# Substitutions in a minibinder against a deaminase-reductase domain protein

The target was a bacterial bifunctional deaminase-reductase C-terminal domain-containing protein.

Target sequence: MTTHFYTATSLDGFIATTEHSLEWLFAQDFDMEGPMAYPAFVDGIGALVMGASTYEWLLRSGEPWGYTQPTWVLTHRELHIPKGADIRLTQAGIVQVHEEMTAAAGGKDLWIAGGGGVAAEFAAAGLLDEVWIQYAPVMLGAGQPLFTGRLDLELVDSARNRDFLCGRYRVRRASTGEAPATRLLDES

Starting minibinder: GKMPFTRERVDELMRQAREIARNGADPFRQIKERIIRFFREMDFRGLSPENEKLFTTLMHFLMFMAFQFGHMEVYEEMQRLVEEDRAQ

Here is the predicted structure of the unmutated complex.
Amino acid sequence: MTTHFYTATSLDGFIATTEHSLEWLFAQDFDMEGPMAYPAFVDGIGALVMGASTYEWLLRSGEPWGYTQPTWVLTHRELHIPKGADIRLTQAGIVQVHEEMTAAAGGKDLWIAGGGGVAAEFAAAGLLDEVWIQYAPVMLGAGQPLFTGRLDLELVDSARNRDFLCGRYRVRRASTGEAPATRLLDES
Amino acid sequence: GKMPFTRERVDELMRQAREIARNGADPFRQIKERIIRFFREMDFRGLSPENEKLFTTLMHFLMFMAFQFGHMEVYEEMQRLVEEDRAQ
């Protein structure tokens, strides 16, 4: 069982415009059956987690809810739950949420659907295993950042999908930070 | 009659959607209309194993796009059209 952060981004590291638009992504030539594509990825997912902002954005779609998997939403608020959706609003900490997701996933993997802040919280708890990035051939200049904070990664696989550069990375767990300041890199 | 569901027709759908996204004055409306027309025109019965996989892949991709753009009414209509076709 593996916990994934899977997303597409502009080449300069934004997952959406400042207006939360994704039109720049849809305009790109992409082989949906190509390497690391979303349809094959999501087929292996048994549970999702997202932040309240991501959830509220998706609620604007109306009904039906788009995911069949049980979905945790990290929030203190009582939010609308679409009919037929398996949505679990929770104030629980990341470790407990991860345990609950694992139990519900039926042996499949876990997906942090967004945003970069929730992915960073899982990473800080040592509960993010892989990062998958689809780099679109566009610079946005500003927008919603891909990830918040530092994360050390090892490239496991890479591929070209038309003009997308696609990478799958394993999160390095040997160190959650560098050794104490006994190693000085100041050259001024 | 309805047209056979084929890779070539899926590729044409995706090409047309991208063209609309790049050049359309009202791209969401035009893309929605093109997708609905595709599902209205295609025959989804008796698909080969290869074309069943292609179909499932297309449905996941279009669901993802509809959901991210806030237009899940498109995906609901796609599902209804497939269900209606397969019930014949």
């Amino acid at each position: 069982m593996t916990t994934h952060f899977y997303t597409a981004t502009s080449l300069d590291g934004f997952i959406a415009t400042t207006e939360h638009s994704l039109e720049w992504l849809f305009a790109q030539d992409f082989d949906m059956e190509g390497p690391m594509a979303y349809p094959a990825f999501v087929d292996g997912i048994g549970a999702l987690v997202m932040g309240a902002s991501t959830y509220e954005w998706l609620l604007r779609s109306g009904e039906p809810w788009g995911y069949t998997q049980p979905t945790w939403v990290l929030t203190h608020r009582e939010l609308h739950i679409p009919k037929g959706a398996d949505i679990r609003l929770t104030q629980a900490g990341i470790v407990q949420v991860h345990e609950e997701m694992t139990a519900a996933a039926g042996g499949k993997d876990l997906w942090i659907a967004g945003g970069g802040g929730v992915a960073a919280e899982f990473a800080a708890a040592g509960l993010l295993d892989e990062v998958w990035i689809q780099y679109a051939p566009v610079m946005l200049g500003a927008g919603q950042p891909l990830f918040t904070g530092r994360l050390d990664l090892e490239l496991v696989d890479s591929a070209r999908n038309r003009d997308f550069l696609c990478g799958r990375y394993r999160v390095r767990r040997a160190s959650t930070g560098e050794a104490p300041a006994t190693r000085l890199l100041d050259e001024s | 009659g309805k047209m056979p569901f084929t890779r070539e027709r899926v590729d044409e759908l995706m090409r047309q959607a991208r063209e609309i996204a790049r050049n359309g004055a009202d791209p969401f409306r035009q893309i929605k209309e093109r997708i609905i027309r595709f599902f209205r025109e295609m025959d989804f019965r008796g698909l080969s194993p290869e074309n069943e996989k292609l179909f499932t892949t297309l449905m996941h991709f279009l669901m993802f796009m509809a959901f991210q753009f806030g237009h899940m009414e498109v995906y609901e209509e796609m599902q209804r059209l497939v269900e209606e076709d397969r019930a014949q």

All structures and outcomes here were predicted by computation, and binding was never measured.

## Variant 1: phenylalanine 67 to glycine

Changing phenylalanine 67 to glycine lowered predicted affinity relative to the starting design, the first reference. On binder helix 3, the ring had rested against target Leu58, Ser61, Trp65, Gly66 and Tyr67. The variant could not be placed reliably, so lost packing and glycine's tendency to loosen helices were only possible explanations.

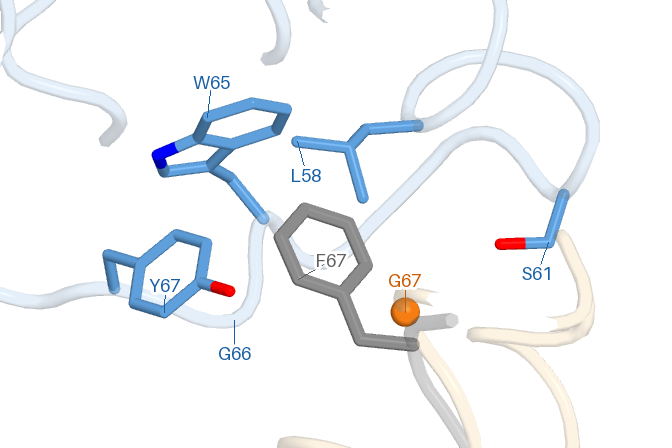
Phenylalanine 67 to glycine near target Leu58, Trp65 and Tyr67, with the old side chain gray, the new residue orange and target residues blue. Here and below, any dashes link polar atoms that lie close in one sampled model; only those that persist from model to model count as bonds in the text.

## Variant 2: phenylalanine 67 to tyrosine, glutamate 76 to arginine

Phenylalanine 67 to tyrosine with glutamate 76 to arginine was inferior by the score. The pair added a ring hydroxyl and reversed a helix 4 charge beside target Pro64. Again no dependable binding arrangement emerged, and neither substitution could be singled out.

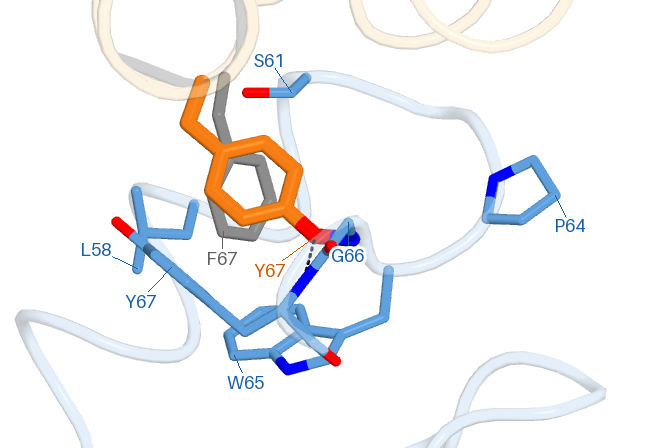
Phenylalanine 67 to tyrosine, with target Leu58, Pro64 and Trp65.

## Variant 3: histidine 60 to phenylalanine, methionine 63 to arginine

With histidine 60 to phenylalanine and methionine 63 to arginine, predicted affinity hardly moved, and the reference stood. On helix 3, Phe60 kept target Pro39 but lost Val42, while Arg63 traded packing against target Gly66 and Tyr67 for a hydrogen bond to the Gly66 backbone.

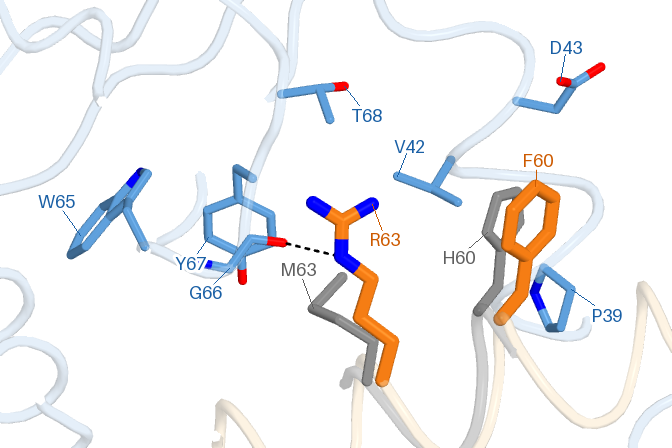
Histidine 60 to phenylalanine and methionine 63 to arginine, with target Pro39, Val42, Gly66 and Tyr67.

## Variant 4: phenylalanine 28 to aspartate

Phenylalanine 28 to aspartate was predicted to stabilize the complex, and this variant became the reference. The helix 2 ring had only leaned on target Glu23. Aspartate lay against target Ser21 and Leu22 and hydrogen-bonded to the backbone of Leu22 and Glu23. A short carboxylate readily accepts bonds from backbone amides, which probably helped here. Binder His71 also gained a bond to the target His20 backbone.

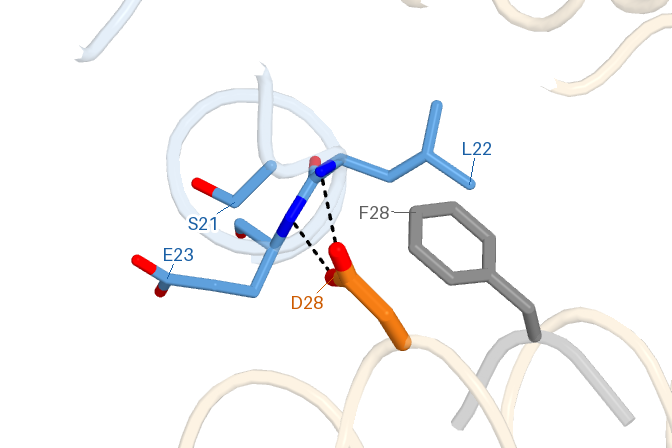
Phenylalanine 28 to aspartate beside target Ser21, Leu22 and Glu23.

## Variant 5: phenylalanine 64 to tryptophan

Phenylalanine 64 to tryptophan was level with the reference by the score and was not kept. The larger helix 3 ring retained target Tyr38 and reached Ala8 and Leu25. Binder Gln68, however, exchanged its hydrogen bonds with target Trp57 and Tyr67 for bonds to Ala8 and Ile15, so gains and losses may have cancelled.

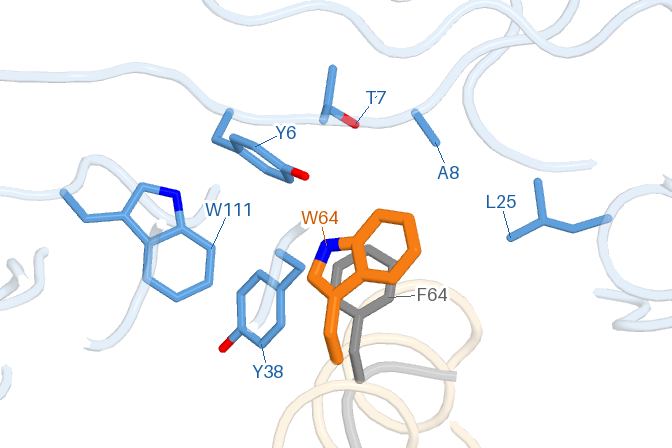
Phenylalanine 64 to tryptophan among target Ala8, Leu25 and Tyr38.

## Variant 6: aspartate 28 to histidine

On changing aspartate 28 to histidine, predicted affinity fell sharply. Histidine made no lasting target contact, forfeiting the backbone bonds to target Leu22 and Glu23. Helix 3 also lost contacts with target Leu22, Val42 and Trp57, suggesting that in this design the disturbance spread.

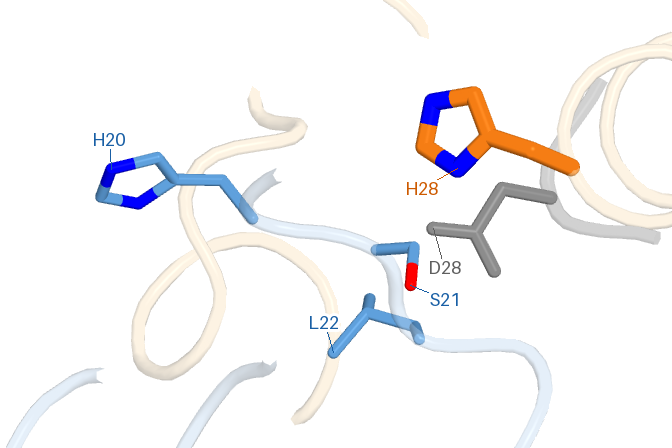
Aspartate 28 to histidine near target His20, Ser21 and Leu22, with the old binder superimposed on the new pose.

## Variant 7: glutamine 68 to tyrosine

Glutamine 68 to tyrosine was predicted to destabilize the complex. From helix 3, glutamine had hydrogen-bonded to target Tyr67 and, through its own backbone, to Trp57. Tyrosine merely grazed target Thr7, Ile15, Trp57 and Leu58, apparently a poor substitute for the slimmer, more flexible residue.

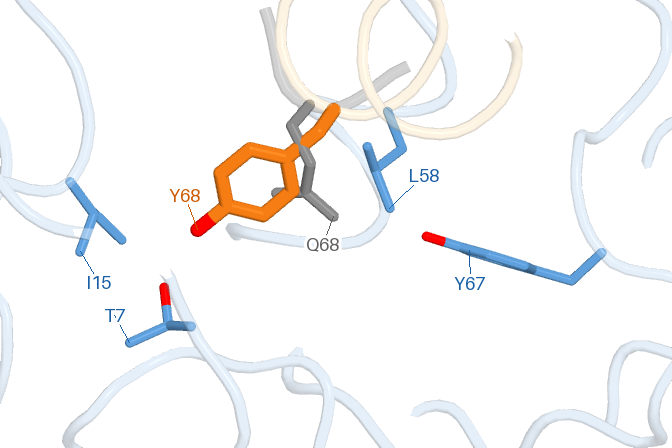
Glutamine 68 to tyrosine, with target Thr7, Ile15, Leu58 and Tyr67.

## Variant 8: phenylalanine 61 to threonine, phenylalanine 69 to threonine

Together, phenylalanine 61 to threonine and phenylalanine 69 to threonine raised predicted affinity greatly, and both were carried forward. Thr61 kept target Phe30 and Met32 but released Phe26. Thr69 kept target Leu22 and Leu25, exchanging Ala16 and Trp24 for Ser21.

Elsewhere, binder Arg22 gained a salt bridge to target Asp163, and binder Ile35 and His60 reached target Phe26 and Tyr38, respectively. Less bulk on helix 3 may have let the binder settle better, though neither substitution was tested alone.

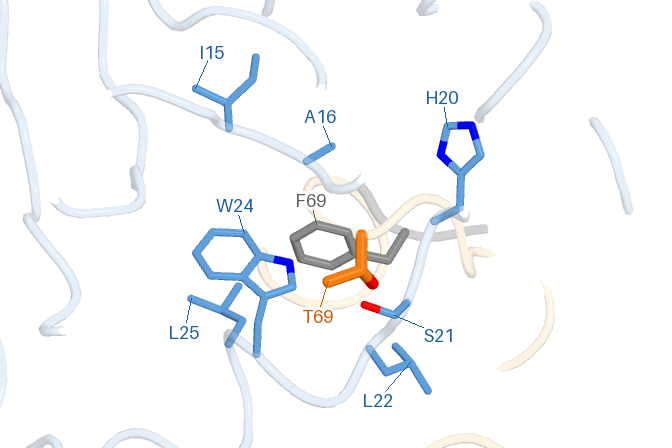
Phenylalanine 69 to threonine among target Ala16, Ser21, Leu22, Trp24 and Leu25.

## Variant 9: arginine 18 to histidine, isoleucine 31 to asparagine

Arginine 18 to histidine with isoleucine 31 to asparagine proved far inferior by the score. On helix 1, His18 bonded to the backbone of target Phe26 and Ala27 but lost arginine's salt bridge to Asp29. On helix 2, isoleucine had covered target Glu23 and Phe26, whereas polar asparagine only brushed Phe26. Binder Arg22 also lost its salt bridge. Weaker charge pairing and poorer hydrophobic packing could each have contributed.

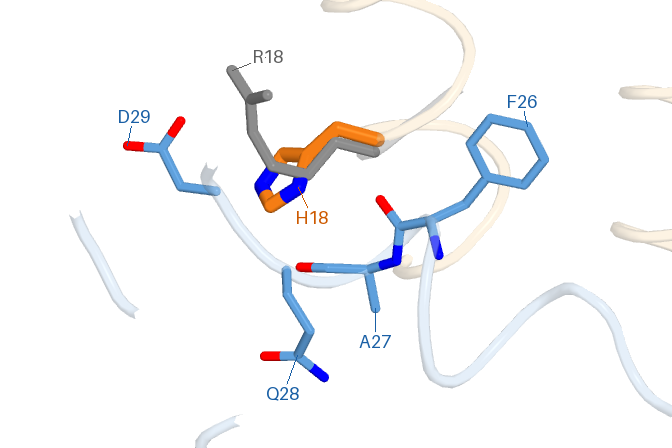
Arginine 18 to histidine beside target Phe26, Ala27, Gln28 and Asp29.

## Variant 10: aspartate 28 to asparagine, threonine 61 to methionine

After aspartate 28 to asparagine and threonine 61 to methionine, predicted affinity fell. Neutral Asn28 bonded to the target backbone at His20 and Leu22, giving up Glu23. Met61 added target Pro39 to the existing Phe30 and Met32 contacts. The lost charge or the restored bulk may have outweighed this extra packing.

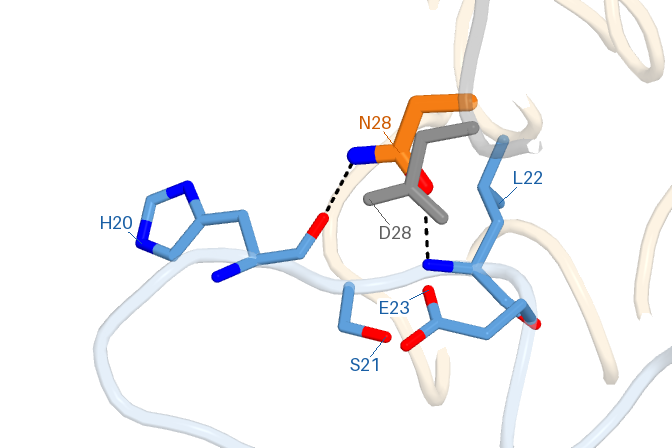
Aspartate 28 to asparagine, with target His20, Leu22 and Glu23.

## Variant 11: phenylalanine 64 to asparagine, glutamate 76 to arginine

Phenylalanine 64 to asparagine with glutamate 76 to arginine left predicted stability essentially unchanged, and neither was retained. Asn64 kept target Tyr38 but lost Tyr6, Thr7, Ala8 and Trp111. Arg76 touched target Glu63 as well as Pro64. Either the ring mattered little, or a positive charge near that glutamate compensated.

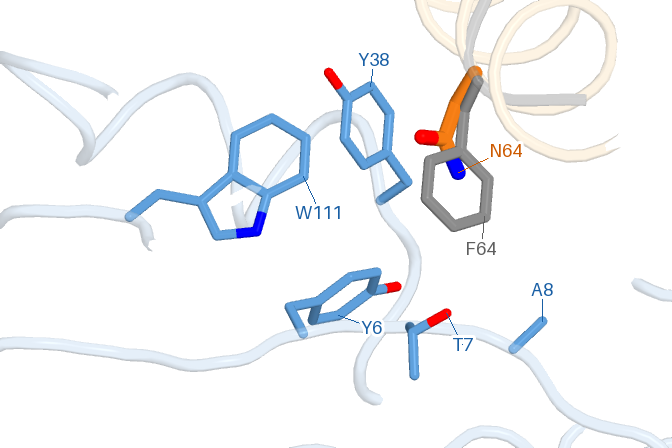
Phenylalanine 64 to asparagine among target Tyr6, Tyr38 and Trp111.

## Variant 12: alanine 66 to leucine, phenylalanine 67 to alanine

Combining alanine 66 to leucine with phenylalanine 67 to alanine gave a design superior by the score, which became the reference. Ala66 had made no persistent contact, whereas leucine reached target Phe26, a good hydrophobic partner. Position 67 gave up target Thr54, Leu58 and Ala113, and its backbone bonded to target Trp57. The ring was thus dispensable in this setting, perhaps because leucine compensated or because alanine, unlike glycine, favors a helix.

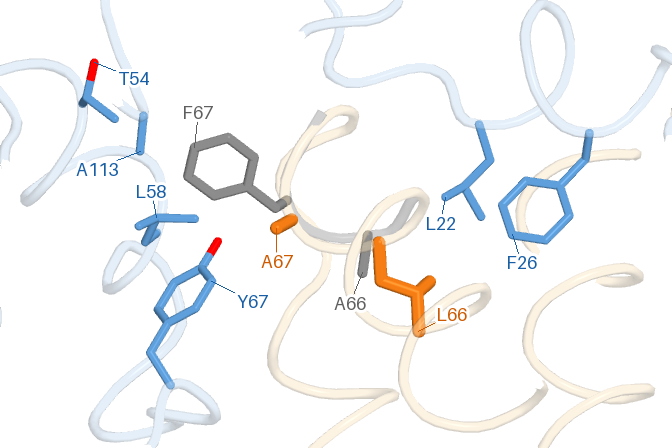
Alanine 66 to leucine and phenylalanine 67 to alanine, with target Phe26, Thr54, Leu58 and Ala113.

## Variant 13: aspartate 28 to histidine

Repeated on the new reference, aspartate 28 to histidine left predicted affinity about the same, and aspartate stayed. Histidine again lacked the backbone bonds but now touched target Ser21. The intervening helix 3 substitutions may have made the binder less dependent on position 28.

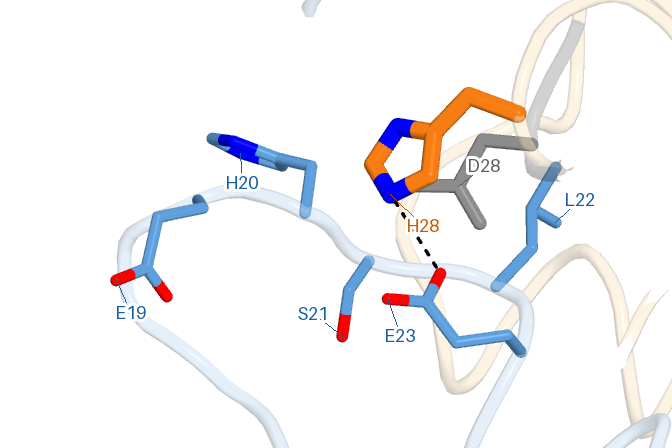
Aspartate 28 to histidine beside target Ser21, Leu22 and Glu23.

## Variant 14: methionine 72 to arginine

Methionine 72 to arginine, on helix 4, was predicted to destabilize the complex. Methionine had lain against target Pro64, while arginine instead met Leu58 and bonded to its backbone. Binder Ala67, Thr69 and His71 each lost contacts, suggesting that replacing the nonpolar side chain unsettled the neighboring stretch.

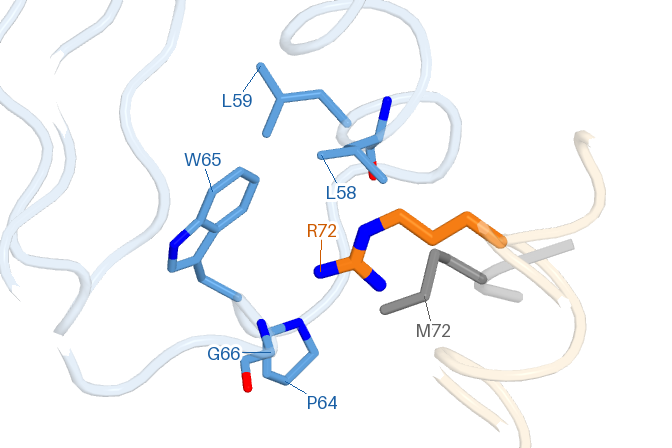
Methionine 72 to arginine near target Leu58 and Pro64.

## Variant 15: phenylalanine 64 to methionine, histidine 71 to tryptophan

With phenylalanine 64 to methionine and histidine 71 to tryptophan, predicted affinity fell steeply. Met64 kept target Tyr6 and Tyr38 but lost Thr7 and Ala8. In the binder loop, Trp71 still bonded to the target His20 backbone but no longer packed against that residue. Nearby contacts with target Trp57, Ser61 and Pro64 disappeared. Since variant 11 had tolerated losing the Phe64 ring, the bulky tryptophan was a plausible but unproven cause.

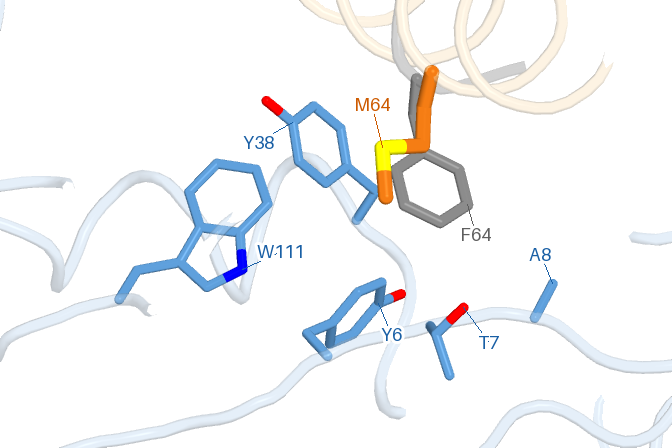
Phenylalanine 64 to methionine among target Tyr6, Thr7, Ala8 and Tyr38.

## The resulting design and the target's preferences

Variant 12 was the best overall, far superior to the start by the score. Its substitutions had introduced Asp28, Thr61, Leu66, Ala67 and Thr69.

Final sequence: GKMPFTRERVDELMRQAREIARNGADPDRQIKERIIRFFREMDFRGLSPENEKLFTTLMHTLMFMLAQTGHMEVYEEMQRLVEEDRAQ

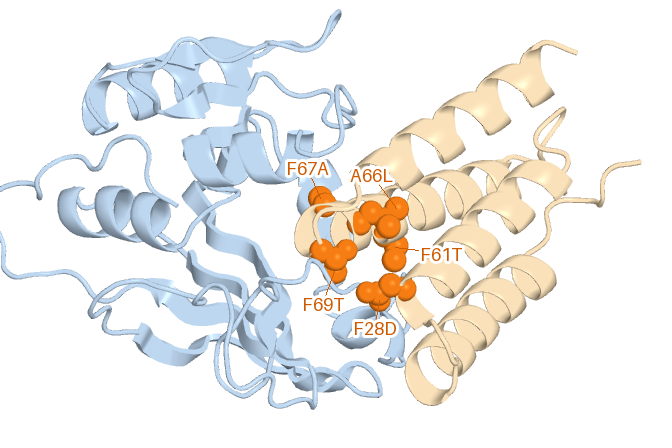
The final complex, with the target pale blue, the binder pale orange and side chains that differ from the start as orange spheres.

The predictions favored a binder that surrounded target Phe26 with nonpolar side chains (Ile31, Ile35, Leu62, Met65 and Leu66) and paired its Arg18 and Arg22 with target Asp29 and Asp163, although these roles rested on modelled contacts and paired substitutions. Single substitutions supported aspartate at binder position 28 for the backbone of target Leu22 and Glu23, hydrogen-bonding glutamine at 68, and nonpolar methionine at 72 against target Pro64. The advantage of aspartate over histidine depended on the rest of the design.

Along helix 3, the predictions preferred small side chains in combination: threonine at both 61 and 69, and alanine at 67 beside Leu66. Positions 60, 63 and 64 accepted some changes without benefit. The predictions disfavored glycine at 67, tyrosine at 68 and arginine at 72, and strongly disfavored His18 with Asn31, and Met64 with Trp71.